# Mutating a minibinder against an Actinomycetes response regulatory domain-containing protein

The target was a response regulatory domain-containing protein from Actinomycetes.

Target sequence: MEIMVLQFGRLRCLIVDDSPRFSDTARRLLERQGITVVGTASNTADAVRSAAELQPDVILVDVELGAESGFELAERLDEDAFPAAVILISTHAEQDLADLIAGSPAVGFVSKSELSSEAIRDLLGAGDGTEGEPVAPVSGPRGR

Starting binder sequence: QSPEERTVKLLRRLIKIMLSIYKSARRAGASRETLRPIRRVIAELQKLYFRAIKRLREAEAAAQ

The two are predicted to dock like this:
């Protein structure tokens, strides 16, 4: 029932991209790096359904989803109060998308060529503004 | 500035305006039925923007 795995275990990721080759490649990369890819979707309708059914921790959304916009999907997920963090991905340079990204409820952006579990984890640690990366190195108490 | 640059700048401005309208309507409590067409217009502008950026980058590469 209530388990700590979702907070401290492997991240569960949904990939939304209309390229099967990219989705397969990204899945293999991320799983090798300790992220569980719980599913993929190739359009907004399937993405919304999969997010509800699979309850991922993070959703990677390509800004270009064929005839649809990944920015629109991010807005829809935010309107519907889905708890998963949304990260936008693209082959476009981030600076070309900067204004669009800033207007989006997504927690960040990663170029498809820079996609990695480290990039995802960095964005999740900085995305909500409450606490950066709460690494508890050694500050256990002291033995007091 | 090139025609490609003008197109990109125009679309960027239009998207910013439409996002501002969308966010204001959302803060005012607009229904999903009201918000959806606004989102759809923004999405169409974004698709045009992606094509315009691609054309701009292609034009820059050809000139160099």

All structures and effects on binding were computed, not measured, and may be mistaken.

## Round 1: arginine 26 to asparagine and phenylalanine 50 to arginine

Arg26, in the binder's first helix, formed salt bridges with target Glu75 and Asp78. Phe50, in the second, nestled among target Val63, Glu64, Phe71 and Leu97. With both mutated, predicted binding was about unchanged, and the starting sequence remained the working design.

The binder, however, adopted a different pose. Asn26 hydrogen-bonded to the backbone of target Val107, while Arg50 paired with target Asp57. The tie therefore did not show that the original residues were dispensable at the original site.

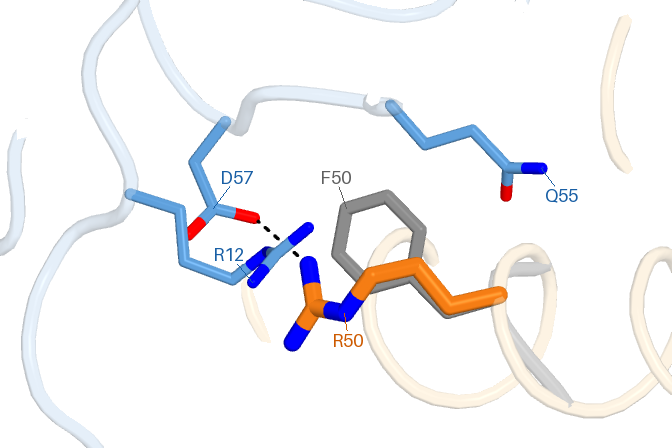
Phenylalanine 50 (gray) to arginine (orange), with target Arg12, Gln55 and Asp57 in blue and the old binder overlaid on the new pose. The close-ups each come from a single predicted structure, whose polar contacts are dashed; the text counts only contacts that most of the models share.

## Round 2: lysine 23 to asparagine and arginine 57 to asparagine

Binder Lys23 hydrogen-bonded to the backbone of target Gly103, and binder Arg57 formed a salt bridge with target Asp96. The double mutant scored far below the working design and was discarded. It could not be placed reliably on the target. Short, neutral side chains may have given up both anchors, but the mutations' effects could not be separated.

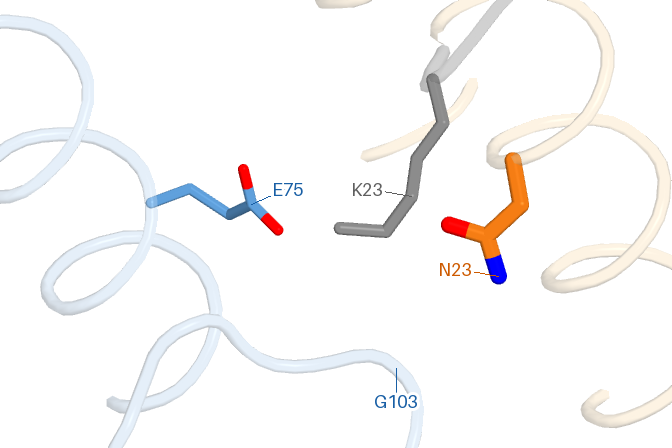
Lysine 23 to asparagine, with target Glu75 and Gly103.

## Round 3: lysine 54 to arginine

Lys54, in the second helix, had no consistent partner on the target. Arginine was predicted to boost binding and entered the working design. It formed a salt bridge with target Glu64, perhaps because its longer side chain and broad guanidinium group reached the carboxylate more easily.

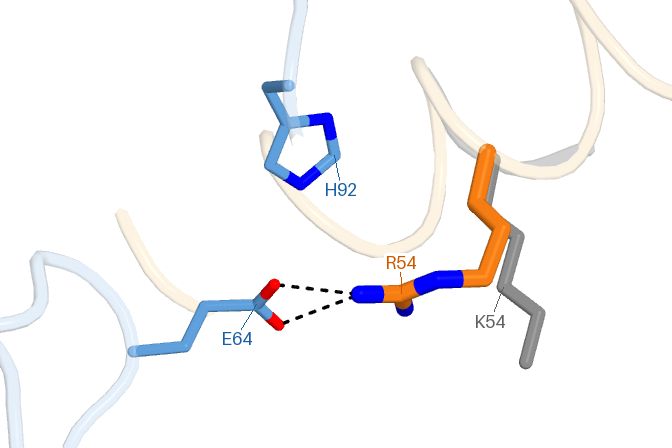
Lysine 54 to arginine, with target Glu64 and His92.

## Round 4: lysine 47 to valine

Binder Lys47 lay against Ala67 and Glu68 in a target loop, hydrogen-bonding to the Ala67 backbone. Predicted binding was greatly improved by valine, which was kept.

Val47 rested against target Glu68 without that hydrogen bond. Binder Arg39 gained contact with target Glu75, and binder Phe50 with target Leu100, while binder Arg12 eased away from target Asp99. A compact nonpolar side chain may have let the helix settle more snugly.

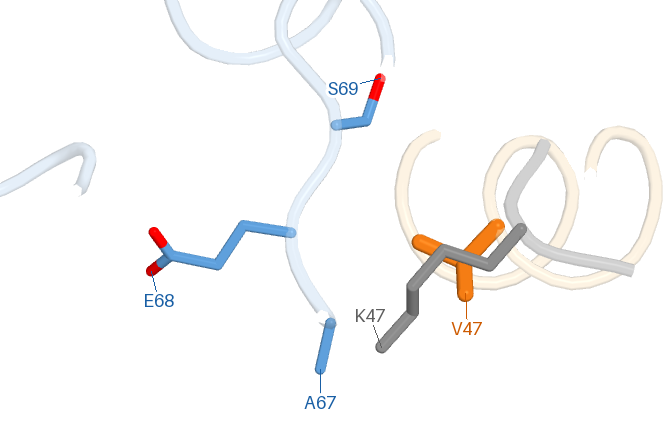
Lysine 47 to valine, with target Ala67, Glu68 and Ser69.

## Round 5: isoleucine 21 to lysine

Ile21, in the first helix, made no lasting contact with the target. The lysine variant scored about level with the working design and was not adopted. Lys21 found no partner either, which probably explained why the added charge mattered little.

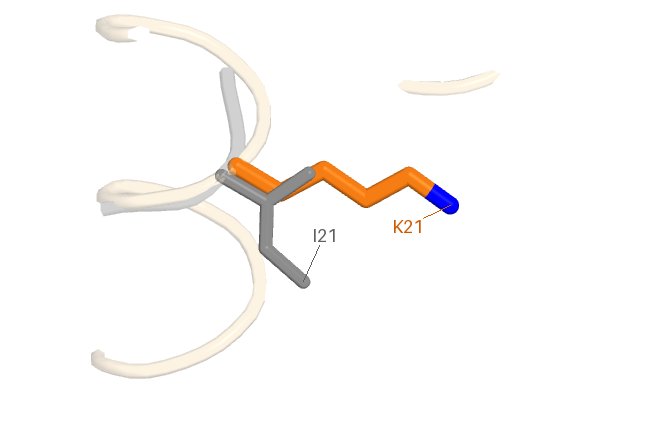
Isoleucine 21 to lysine, with no target residue close enough to show.

## Round 6: alanine 43 to asparagine

Ala43, midway along the second helix, sat against target Glu72. Asparagine was predicted to diminish binding sharply and was rejected.

Asn43 added hydrogen bonds to the backbone of target Ala67 and Ser69, but the first helix lost interactions with target Asp78, Asp99 and Gly103. The larger side chain may have shifted the binder, gaining local bonds at the expense of distant ones.

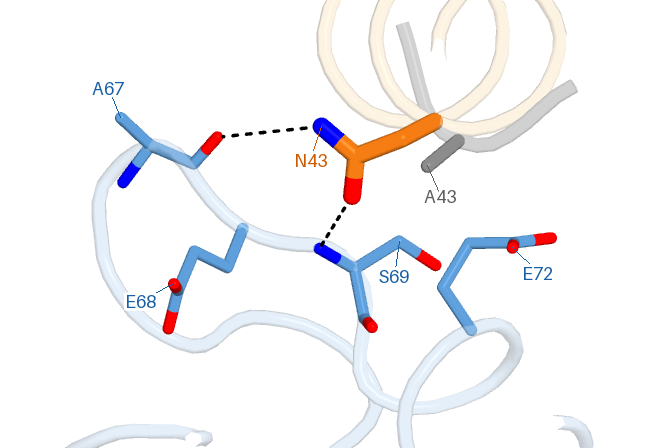
Alanine 43 to asparagine, with target Ala67, Glu68, Ser69 and Glu72.

## Round 7: tyrosine 22 to histidine

Tyr22, in the first helix, lay across target Glu75 and Glu79 and hydrogen-bonded to the latter. The histidine variant was predicted to bind far worse and was set aside. His22 held no stable contact, and neighboring binder residues lost interactions with target Asp99 and Gly103. The smaller ring probably lacked the reach of tyrosine and its hydroxyl.

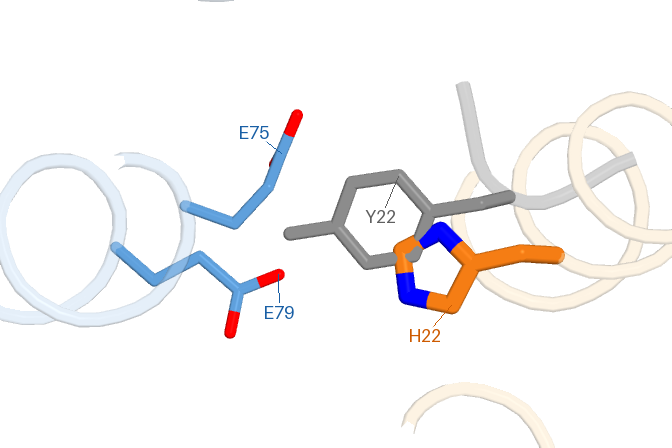
Tyrosine 22 to histidine, with target Glu75 and Glu79.

## Round 8: threonine 34 to valine

Thr34, early in the second helix, had no regular target contact. Valine left predicted binding essentially unchanged and was not kept. It also stayed off the interface, so trading a hydroxyl for a methyl probably mattered little, although binder Arg12 regained contact with target Asp99.

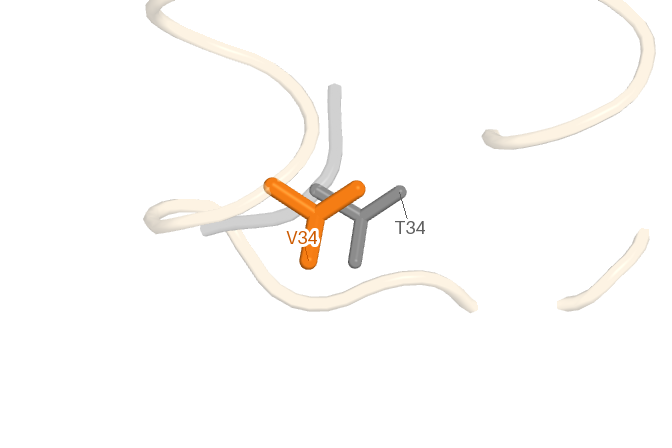
Threonine 34 to valine, with no target residue near enough to draw.

## Round 9: leucine 19 to histidine and alanine 43 to glycine

Leu19, in the first helix, touched target Gly103, while binder Ala43 still met target Glu72. Together the mutations scored above the working design, and both were carried forward.

His19 preserved the Gly103 contact and added a hydrogen bond to target Glu75, while Gly43 only grazed target Ser69 and Glu72. Binder Val47 gained contact with target Ser69, and binder Tyr49 parted from target Leu100. Histidine may have suited the acidic surroundings, and glycine may have eased a tight fit, but neither could be credited alone.

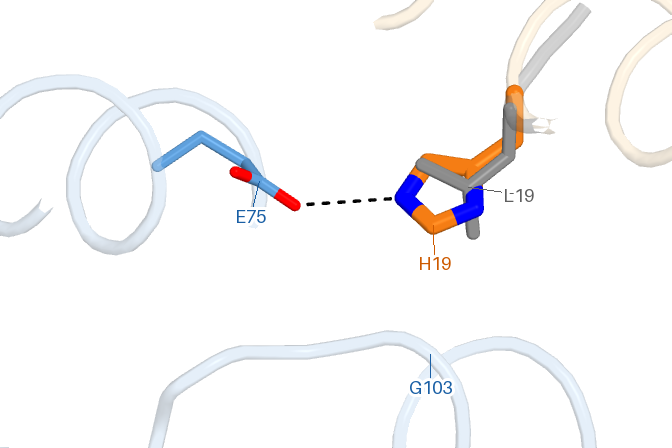
Leucine 19 to histidine, with target Glu75 and Gly103.

## Round 10: lysine 16 to glutamine and arginine 40 to asparagine

Binder Lys16 formed a salt bridge with target Asp99, whereas binder Arg40 merely brushed target Glu72. Predicted binding was reduced, and the pair was dropped.

Gln16 scarcely reached Asp99, Asn40 had no firm contact, and binder His19 lost its hold on target Glu75 and Gly103. The missing salt bridge seemed the likelier cause, though neither mutation was tested alone.

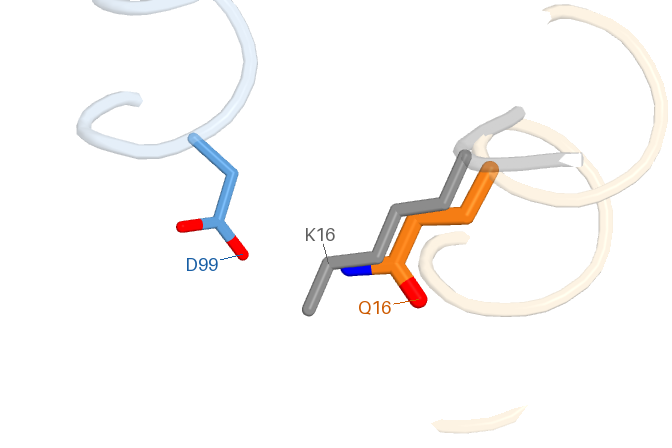
Lysine 16 to glutamine, with target Asp99.

## Round 11: arginine 39 to glutamate

Arg39, in the second helix, stretched along target Glu72, Glu75, Arg76 and Glu79, forming salt bridges with Glu72 and Glu79. The charge reversal scored far below the working design and was rejected.

Glu39 sat near the like charge of target Glu79, and binder His19 and Tyr22 lost their hydrogen bonds to target Glu75. Replacing attraction with repulsion probably unsettled this whole patch.

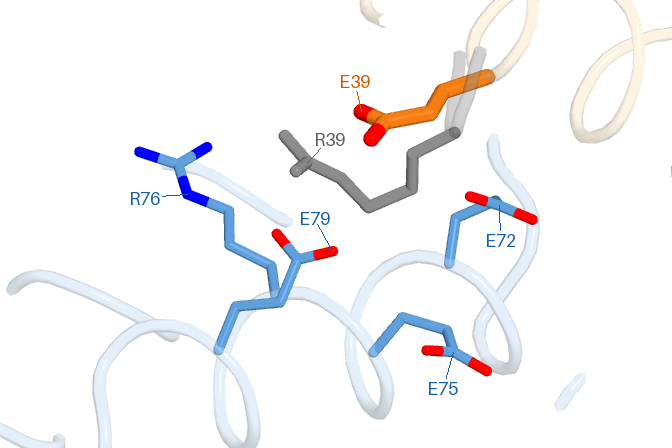
Arginine 39 to glutamate, with target Glu72, Glu75, Arg76 and Glu79.

## Round 12: leucine 35 to phenylalanine

Binder Leu35 leaned against target Glu79. Phenylalanine made little difference to predicted binding, so leucine stayed.

Phe35 kept the same partner. Binder Arg36 gained salt bridges with target Glu79 and Asp80, while binder Tyr22 and Arg26 gave up some contact with target Glu79 and Asp78, respectively. The gains and losses may have canceled.

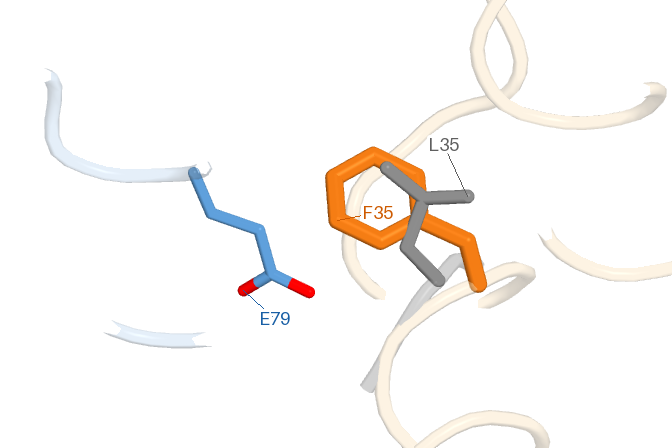
Leucine 35 to phenylalanine, with target Glu79.

## Round 13: arginine 39 to lysine

Binder Arg39 still bridged target Glu72 and Glu79. Lysine was predicted to diminish binding severely and was not retained.

Lys39 paired with target Glu72 and Glu75 but lost the bridge to Glu79 and arginine's broad packing. Binder His19 and Tyr22 again lost their hydrogen bonds to target Glu75. Positive charge alone thus appeared insufficient, and the position probably needed the reach and flat shape of the guanidinium group.

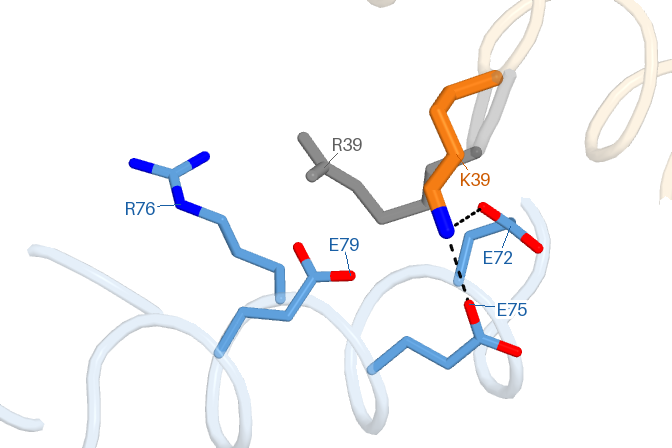
Arginine 39 to lysine, with target Glu72, Glu75, Arg76 and Glu79.

## Round 14: arginine 54 to lysine

Binder Arg54, introduced in round 3, formed a salt bridge with target Glu64. The reversion scored about even with the working design, which kept arginine.

Lys54 lost the bridge and only skimmed target His92. The contacts did not explain why arginine had helped earlier yet now mattered little; the intervening mutations may have made its bridge less important.

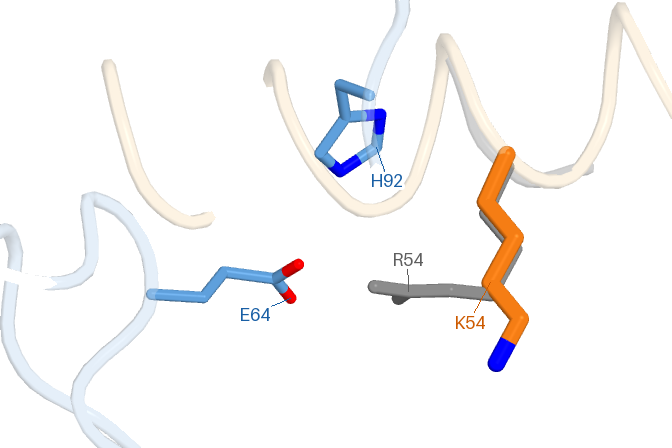
Arginine 54 to lysine, with target Glu64 and His92.

## Round 15: arginine 40 to glutamate

Binder Arg40 made only glancing contact with target Glu72. With glutamate, predicted binding was roughly unchanged, and the working design stood. Glu40 lay near the negative charge of Glu72 without evident cost. This tolerance suggested a peripheral position and pointed further toward the Lys16 mutation as the problem in round 10.

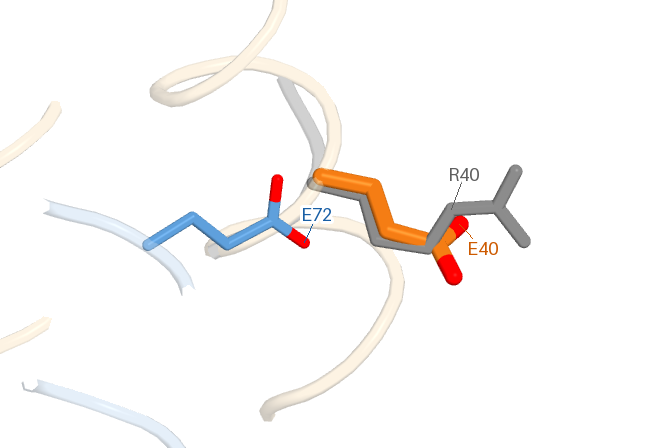
Arginine 40 to glutamate, with target Glu72.

## Round 16: arginine 12 to lysine

The binder's Arg12, in the first helix, lightly touched target Asp99. The lysine variant was predicted to bind about equally well and was not adopted. Lys12 made similarly faint contact, consistent with a minor role. A new hydrogen bond from binder His19 to the backbone of target Gly103 brought no clear benefit.

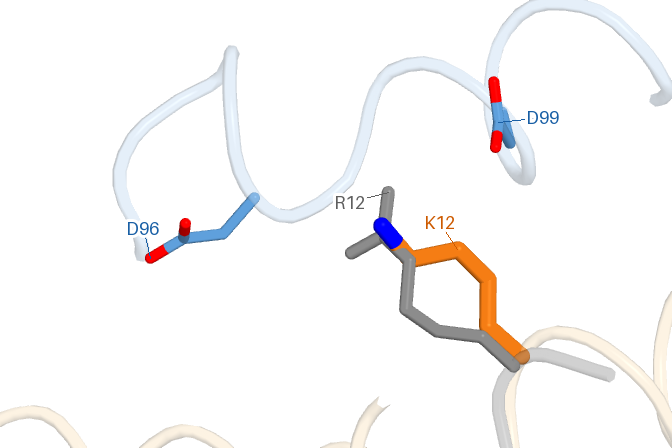
Binder arginine 12 to lysine, with target Asp96 and Asp99.

## Round 17: arginine 57 to leucine

Arg57, late in the second helix, paired with target Asp96. Leucine reduced predicted binding, so arginine remained. Leu57 found no lasting partner, although binder Tyr49 regained contact with target Leu100. Loss of the salt bridge was the likely cost, and it may also have contributed in round 2.

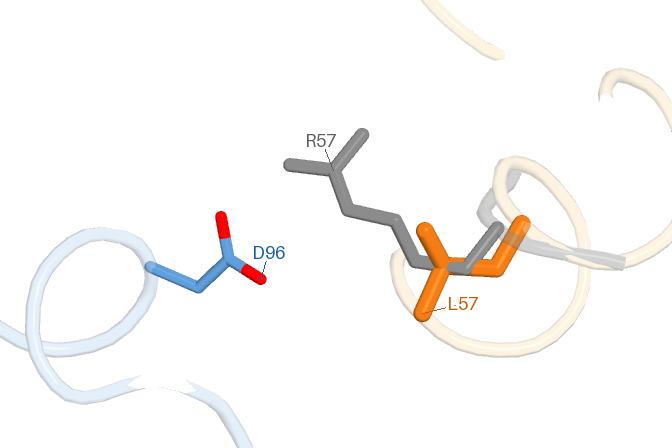
Arginine 57 to leucine, with target Asp96.

## Round 18: arginine 26 to tyrosine and arginine 32 to histidine

These arginines flanked the turn between the binder's helices. Arg26 formed salt bridges with target Glu75 and Asp78, and Arg32 with target Asp80. The double mutant was predicted to bind much worse and was discarded.

Tyr26 had no stable contact, His32 hardly reached target Glu79, and binder His19 and Tyr22 lost their hydrogen bonds to target Glu75. Removing positive charge opposite this acidic stretch was probably responsible, though each mutation's share was unknown.

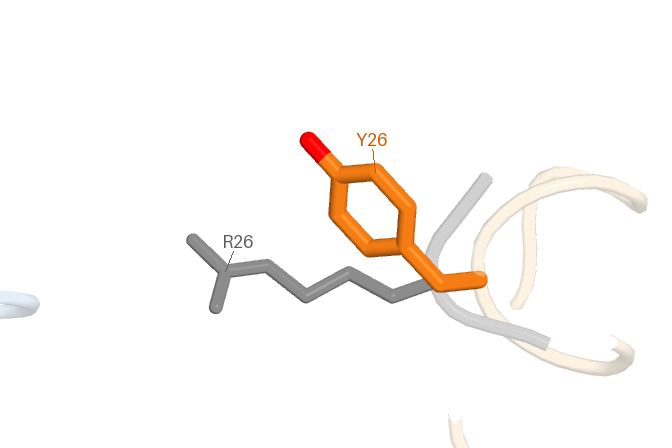
Arginine 26 to tyrosine, with the old binder overlaid on the new pose and no target residue close enough to show.

## The final design

The best design came from round 9 and scored far above the start, with a confidently predicted interface. It carried leucine 19 to histidine, alanine 43 to glycine, lysine 47 to valine and lysine 54 to arginine.

Final binder sequence: QSPEERTVKLLRRLIKIMHSIYKSARRAGASRETLRPIRRVIGELQVLYFRAIRRLREAEAAAQ

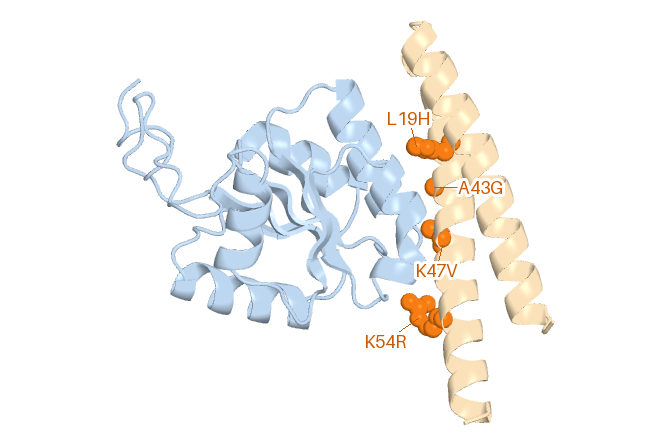
The final complex, with the target in pale blue, the binder in pale orange and side chains that differ from the start as orange spheres.

## What the predictions favored

The predictions favored positive side chains facing the target's acidic stretch from Glu72 to Asp80. Binder position 39 called for arginine, with even lysine a poor substitute, and position 22 preferred tyrosine to histidine. Binder Arg26 and Arg32 mattered at least as a pair. Salt bridges from binder Arg57 to target Asp96 and, less certainly, from binder Lys16 to target Asp99 supported the neighboring part of the site.

Beside the target loop at Ala67 to Ser69, compact binder residues did best: valine at 47 and alanine or glycine at 43, the glycine tested only alongside histidine at 19. Arginine at 54 helped early but later appeared optional. Binder Phe50 covered a largely hydrophobic patch and Lys23 reached the target backbone, though neither was mutated alone.

Binder positions 12, 21, 34, 35 and 40 tolerated the substitutions tried. The changes to avoid, according to the predictions, were adding bulk at 43, shortening Tyr22, replacing Arg39 and stripping positive charge from the main salt bridges to this acidic surface.